A phenylalanine on one of the target's helices stands out at this binding site, with a methionine one turn away and loops nearby that carry a pair of prolines and several charged residues. The target is a response regulatory domain-containing protein from Cyanobacteriota, and the sequence here may be just one domain of it.

Target sequence: MALVLIIDDAAFSRRMIRKFLQVDGYEILEASNGREGLEMVHKHQPNCVLADILMPEMNGFEFLQALQDEQLKIPTIIISADIQDGSRNQSYQLGAVNFINKPPKESELRAAVQQVLNTKE

The binder is an 89-residue minibinder that meets the target mainly through its second and third helices.

Starting design: SELEEEYRTSEKDVRNNMREFKRLVKRFKKYELGNDYARTLIFWLKIYKGFLKMAKKVTKSEKLKKMIEESIKWLEENIAYLEEVIRSR

Every structure and every verdict on binding here comes from calculation, with no experiment behind it. Each variant makes one change to the parent, meaning the best design so far, and is compared with it.

Binder Asp36, in the third helix, forms a salt bridge with target Lys105. What happens when we change aspartate 36 to tryptophan?

Result: The variant is a poorer predicted binder, and aspartate stays. The tryptophan lies against Lys105 without pairing with its charge, and binder Arg19 loses its salt bridge to target Asp9. The bulky ring may shift how the binder sits.

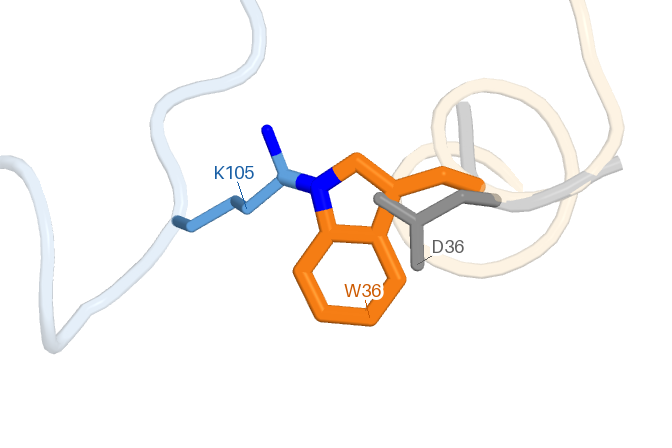
Binder aspartate 36 to tryptophan, with the old side chain in gray, the new one in orange and target Lys105 in blue. Dashes in these pictures mark polar contacts in a single prediction; the discussion ignores those that don't recur across predictions.

Further along that helix, binder Trp44 nestles among target Ser13, Met16, Phe20, Pro103 and Pro104, and hydrogen bonds to the Pro104 backbone. How does tryptophan 44 to serine fare?

Result: Predicted binding is far weaker, and the change is dropped. The calculation cannot place this binder on the target with any certainty. Serine is probably much too small to fill the largely nonpolar space between the target's helix and its proline loop.

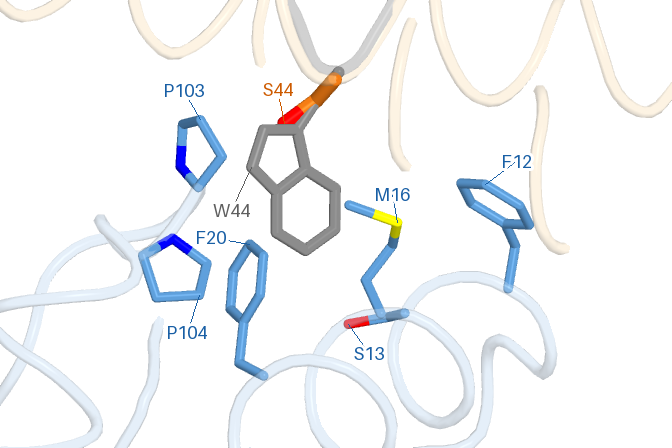
Binder tryptophan 44 to serine, among target Phe12, Ser13, Met16, Phe20, Pro103 and Pro104.

In the second helix, binder Arg19 pairs with the negative charge of target Asp9. What would you expect from arginine 19 to lysine?

Result: Predicted binding is about the same, so the parent stands. Lysine finds no lasting partner, and binder Glu6 loses a backbone hydrogen bond with target Arg15. Neither interaction seems to contribute much.

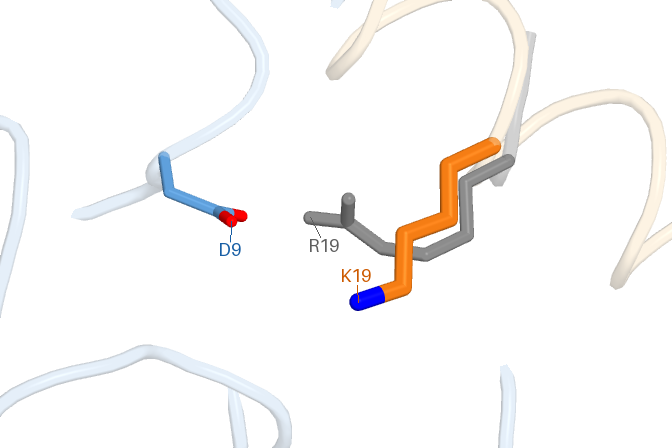
Binder arginine 19 to lysine, beside target Asp9.

That backbone hydrogen bond with target Arg15 is how Glu6, in the binder's first helix, meets the site. Does glutamate 6 to glutamine make a difference?

Result: The calculation has no real preference, and glutamate remains. Glutamine only grazes Arg15, while binder Trp44 picks up contact with target Phe12. A negative charge here appears dispensable.

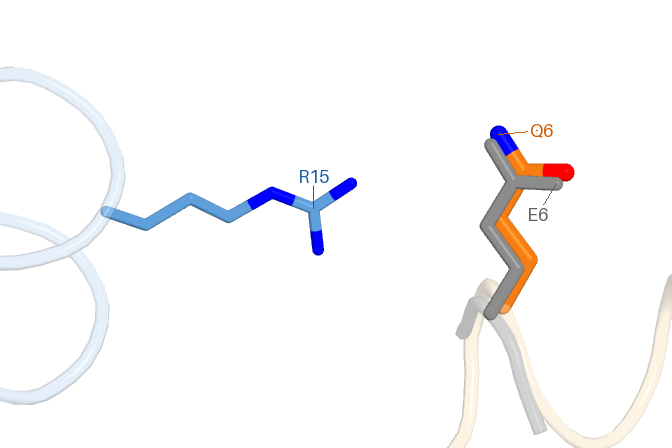
Binder glutamate 6 to glutamine, near target Arg15.

Binder Leu24, in the second helix, rests against target Ala81, Lys102 and Pro103. What follows from changing leucine 24 to methionine?

Result: The change is predicted to improve binding, and this variant becomes the parent. Methionine keeps Lys102 and Pro103 but lets go of Ala81. Elsewhere, binder Trp44 gains contact with target Phe12, and binder Glu6 loses its hydrogen bond with target Arg15. The contacts alone do not explain the gain, though a flexible, unbranched chain may fit more easily against the lysine's hydrocarbon stem and the proline ring.

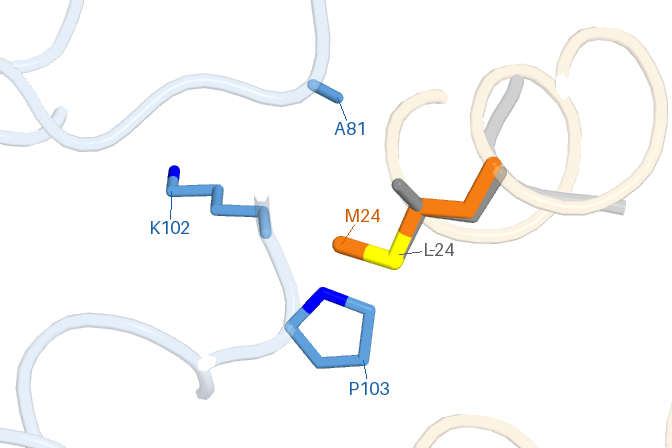
Binder leucine 24 to methionine, with target Ala81, Lys102 and Pro103.

In this parent, binder Glu6 only brushes target Arg15. What if we reverse its charge, changing glutamate 6 to arginine?

Result: Predicted binding hardly moves, and the change is not kept. Arginine settles on nothing in the target, so it can presumably stay clear of the like charge on Arg15.

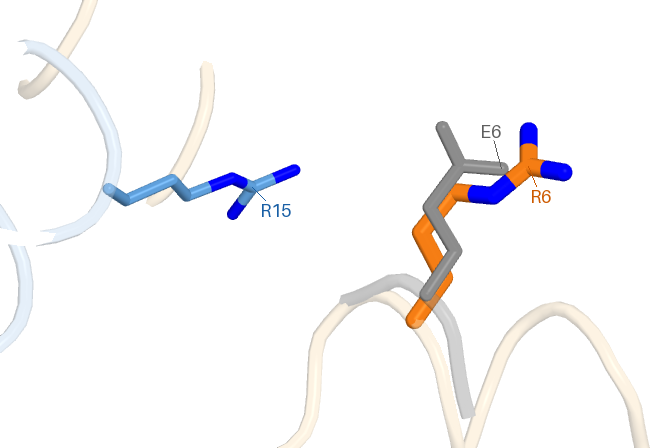
Binder glutamate 6 to arginine, with target Arg15.

Binder Asp13, in the second helix, is just within reach of target Ala11. How does the calculation judge aspartate 13 to glutamate?

Result: It rates the two about equally, and aspartate stays. The extra carbon brings the side chain up against Ala11, but contact with so small a residue apparently adds little.

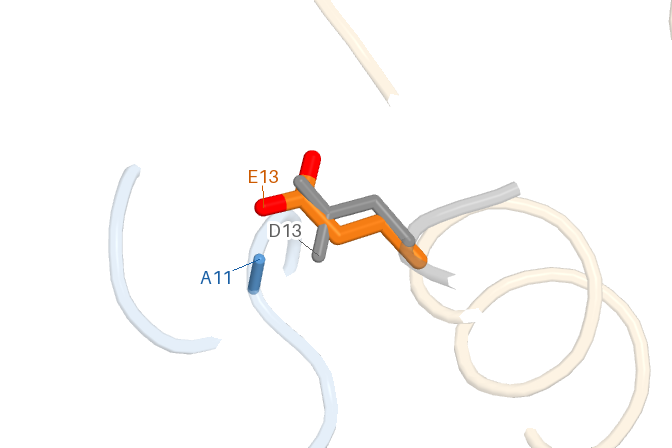
Binder aspartate 13 to glutamate, next to target Ala11.

Binder Glu20, also in the second helix, has mixed surroundings. It lies along target Lys102, forms a salt bridge with it and hydrogen bonds to target Ser13, yet sits near the like charges of target Asp8 and Asp52. Which way does glutamate 20 to isoleucine go?

Result: The change is computed to be unfavorable and is set aside. Isoleucine still touches Lys102 but can make neither polar interaction. Binder Arg27 gains a hydrogen bond to the backbone of target Asp82, while binder Trp44 loses target Phe12. Glutamate's polar interactions seem to outweigh any repulsion from the aspartates.

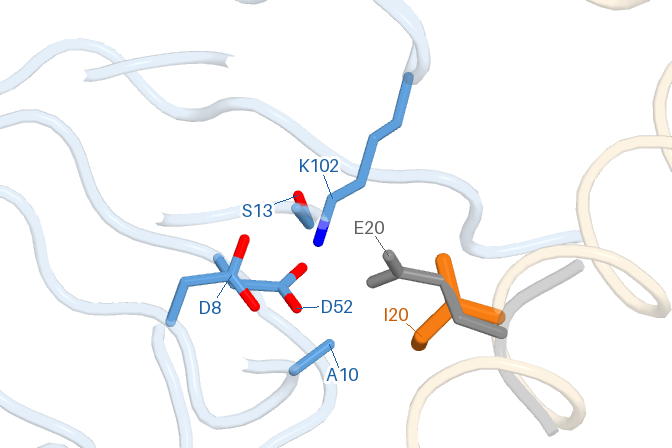
Binder glutamate 20 to isoleucine, among target Asp8, Ala10, Ser13, Asp52 and Lys102.

Return to binder Asp36 and its salt bridge with target Lys105. What does aspartate 36 to methionine do?

Result: Predicted binding is essentially unchanged, and the parent is retained. Methionine makes only glancing contact with Lys105. The salt bridge therefore looks expendable, which suggests that tryptophan's trouble at this position comes from its bulk or rigidity.

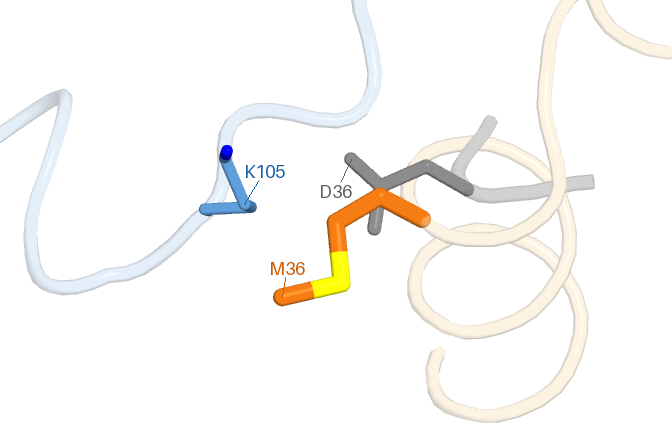
Binder aspartate 36 to methionine, beside target Lys105.

Binder Glu6 still has only its faint contact with target Arg15. How about glutamate 6 to lysine?

Result: The change is computed to be neutral and is left behind. Lysine has no consistent contact with the target. Acidic, neutral and basic residues all fare alike here, as one would expect at the rim of an interface.

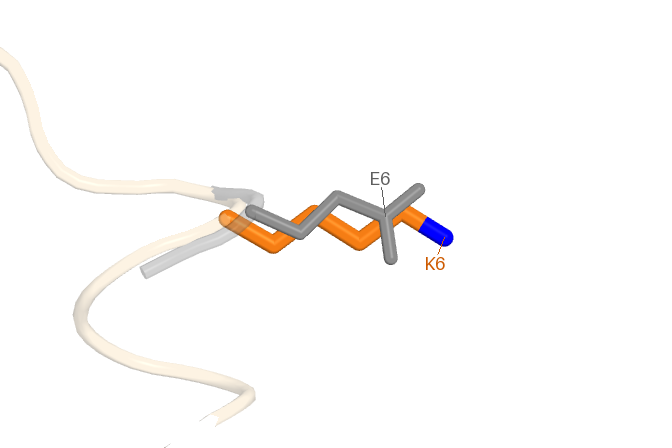
Binder glutamate 6 to lysine, with no target residue near enough to be drawn.

Binder Trp44 now touches target Phe12 as well as Ser13, Met16, Phe20, Pro103 and Pro104. What comes of changing tryptophan 44 to glutamine?

Result: The calculation disfavors it, so tryptophan stays. Glutamine reaches only Phe12 and Pro103. Binder Glu20 loses its hydrogen bond to target Ser13, although binder Lys26 gains contact with target Ile83. A slim polar chain probably cannot cover the surface that the broad ring does.

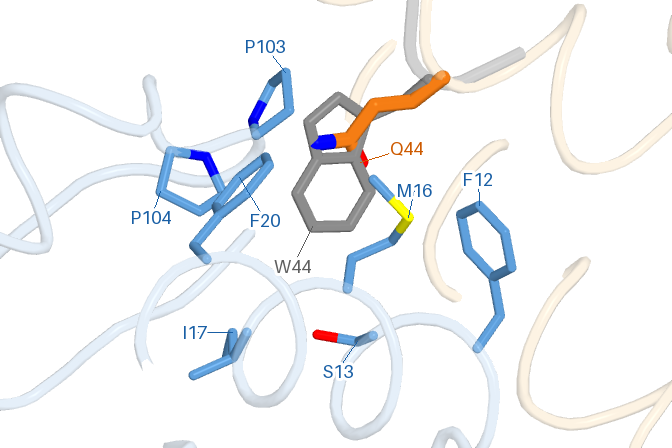
Binder tryptophan 44 to glutamine, among target Phe12, Ser13, Met16, Ile17, Phe20, Pro103 and Pro104.

Consider binder Glu20 again, bonded to target Lys102 and Ser13 and close to target Asp8 and Asp52. What is your guess for glutamate 20 to tyrosine?

Result: This variant is a far poorer predicted binder and is discarded. Tyrosine touches target Ala10, Ser13 and Lys102 and keeps a hydrogen bond to Ser13, but the salt bridge is gone. Elsewhere, binder Arg27 gains a salt bridge with target Asp82 and binder Tyr31 a hydrogen bond to target Gln84, while binder Trp44 loses target Phe12. As with isoleucine, the missing charge is a likely cause, perhaps compounded by fitting a large ring into a polar spot.

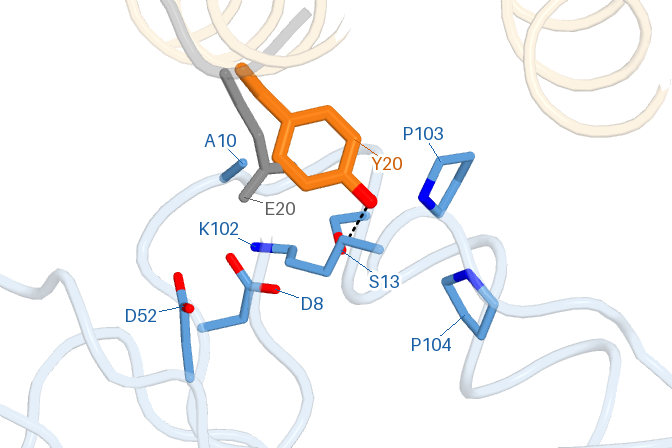
Binder glutamate 20 to tyrosine, with target residues including Asp8, Ala10, Ser13, Asp52 and Lys102.

One turn along, binder Arg23 leans on target Leu54. Where does arginine 23 to valine leave us?

Result: Predicted binding stays level, and arginine is kept. Valine touches target Ala81 instead, and binder Arg27 gains a salt bridge with target Asp82. This looks like an even trade of modest contacts.

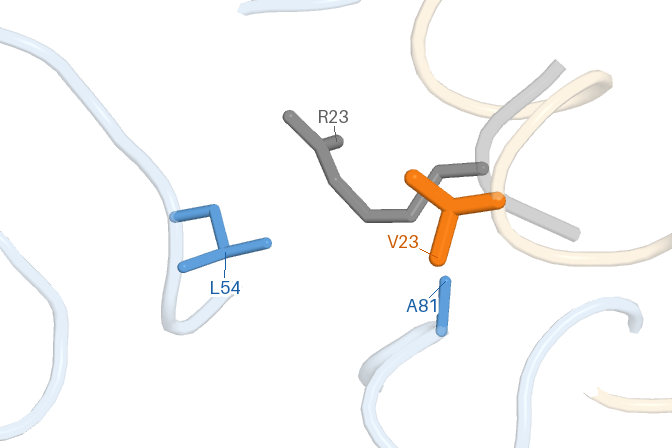
Binder arginine 23 to valine, with target Leu54 and Ala81.

In the third helix, binder Ile47 sits against the nonpolar side chains of target Phe12 and Met16. What happens with isoleucine 47 to serine?

Result: The variant is a better predicted binder and becomes the parent, carrying Met24 with it. Serine still touches both target residues. Binder Phe43 now reaches target Met16, and binder Glu6 gains a salt bridge and a backbone hydrogen bond with target Arg15, while binder Trp44 gives up target Phe12. A smaller residue may let its neighbors settle better against the target's helix. Serine shows no hydrogen bond to the target, so size is a likelier explanation than polarity.

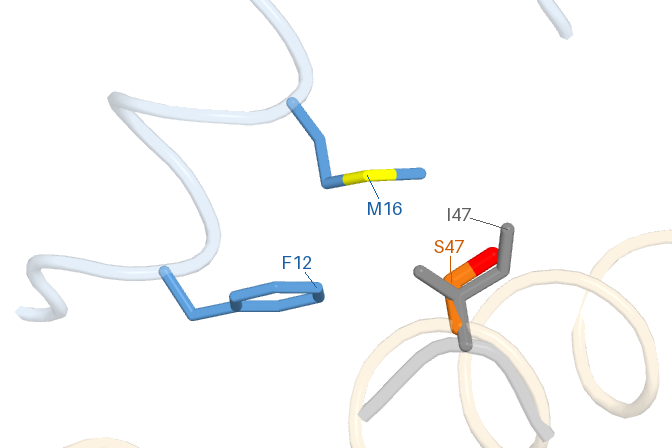
Binder isoleucine 47 to serine, beside target Phe12 and Met16.

With Ser47 in place, binder Trp44 contacts target Ser13, Met16, Phe20, Pro103 and Pro104, and hydrogen bonds to the Pro104 backbone. How does tryptophan 44 to methionine compare?

Result: It is predicted to impair binding severely and is not adopted. Methionine retains only Met16 and Pro103. Binder Thr40 also loses target Lys105, and binder Phe43 loses target Met16. Being nonpolar seems insufficient: serine, glutamine and methionine all lack the wide, flat ring that spans this pocket.

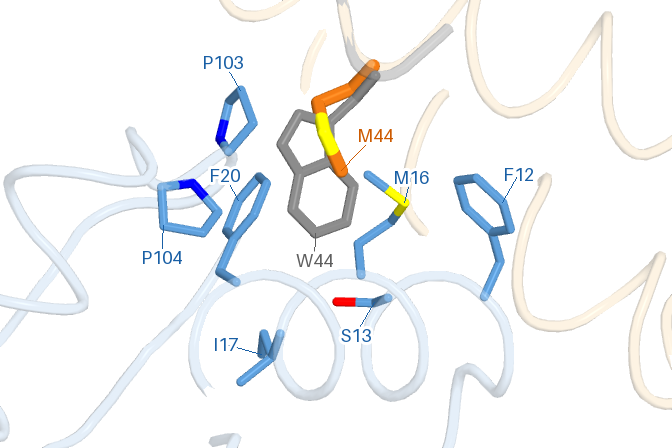
Binder tryptophan 44 to methionine, among target Phe12, Ser13, Met16, Ile17, Phe20, Pro103 and Pro104.

Binder Leu33, in the loop between the second and third helices, touches target Ile83. What is the effect of leucine 33 to tryptophan?

Result: The variant is about as good a predicted binder as the parent, which stays. Tryptophan keeps Ile83 and extends to target Asn101, but extra surface here seems to bring no net benefit.

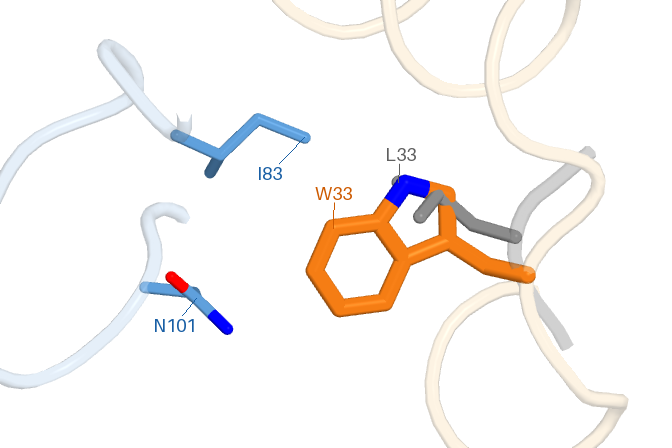
Binder leucine 33 to tryptophan, with target Ile83 and Asn101.

Take the same binder leucine, resting on target Ile83. What if we change leucine 33 to alanine?

Result: The calculation finds little to choose between them, and leucine remains. Alanine falls short of the target. Meanwhile binder Lys26 meets target Ile83, binder Arg27 meets target Asn101, and binder Tyr31 hydrogen bonds to target Asp85. These may compensate, or the leucine's contact may simply matter little.

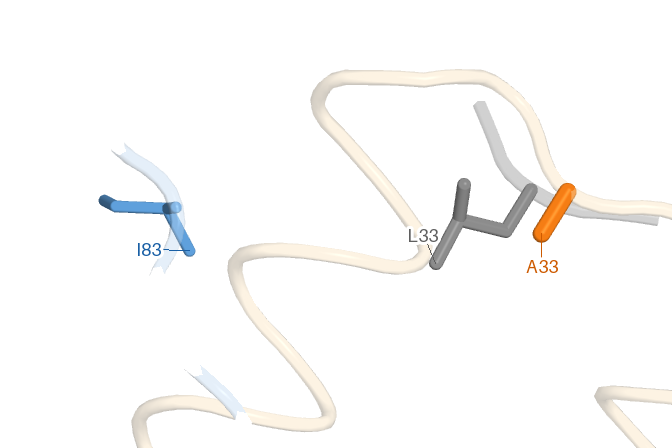
Binder leucine 33 to alanine, near target Ile83.

Binder Asn17, in the second helix, lies against target Phe12 and hydrogen bonds to the target's backbone at Ala11 and Phe12. What do you predict for asparagine 17 to valine?

Result: Predicted binding is weaker, so asparagine stays. Valine only skims target Ala10 and Phe12, and binder Phe21 loses its contact with Phe12. Valine's side chain cannot form the hydrogen bonds, which probably help hold this stretch of helix against the target.

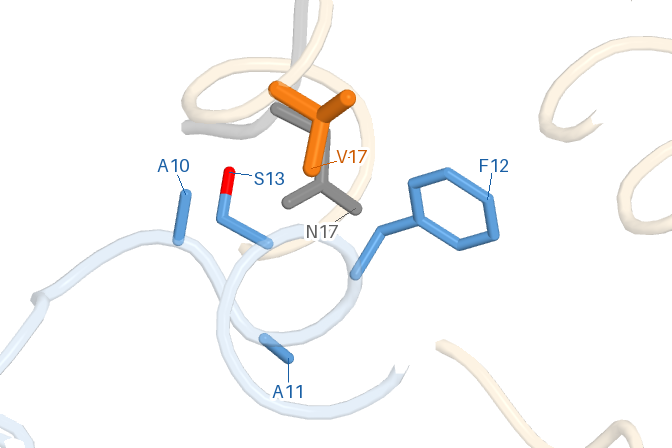
Binder asparagine 17 to valine, with target Ala10, Ala11, Phe12 and Ser13.

Valine lies between alanine and leucine in size. With binder Leu33 still against target Ile83, how does leucine 33 to valine turn out?

Result: Predicted binding is much the same, and the parent holds. Valine has no persistent contact with the target, which supports the view that this loop position contributes little.

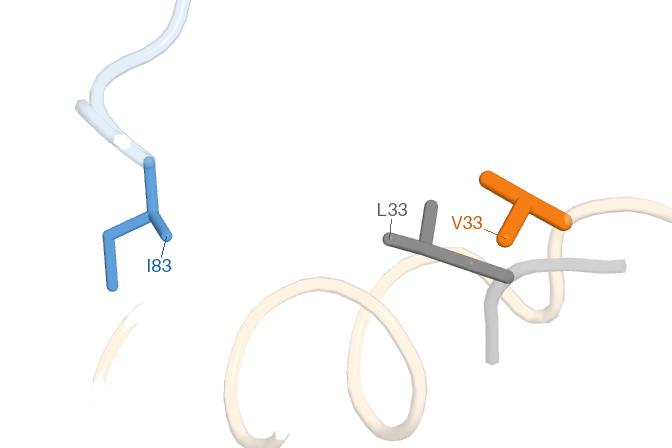
Binder leucine 33 to valine, near target Ile83.

The best design of the series carries two changes, leucine 24 to methionine and isoleucine 47 to serine. It is a far better predicted binder than the start, and its interface is modelled with confidence.

Final design: SELEEEYRTSEKDVRNNMREFKRMVKRFKKYELGNDYARTLIFWLKSYKGFLKMAKKVTKSEKLKKMIEESIKWLEENIAYLEEVIRSR

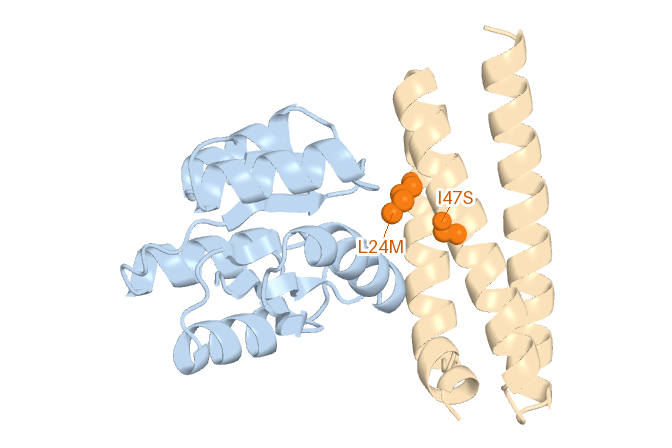
The whole final complex, with the target in pale blue, the binder in pale orange and the changed side chains, binder Met24 and Ser47, as orange spheres.

What, then, does this target want from a binder? The predictions favor three anchors: a broad tryptophan ring at binder position 44, spanning from target Met16 and Phe20 to Pro103 and Pro104; a glutamate at 20, paired with target Lys102; and an asparagine at 17, hydrogen bonded to the backbone of target Ala11 and Phe12. Around these, they prefer flexible methionine to leucine at 24 and small serine to isoleucine at 47. Binder Phe21, Tyr48 and Phe51 also gather around target Phe12 in the model, though no variant tests them.

The calculation is largely indifferent to the changes tried at binder positions 6, 13, 19, 23 and 33. It argues against shrinking the side chain at 44, trading the polar residues at 17 or 20 for hydrophobic ones, and placing a bulky ring at 36.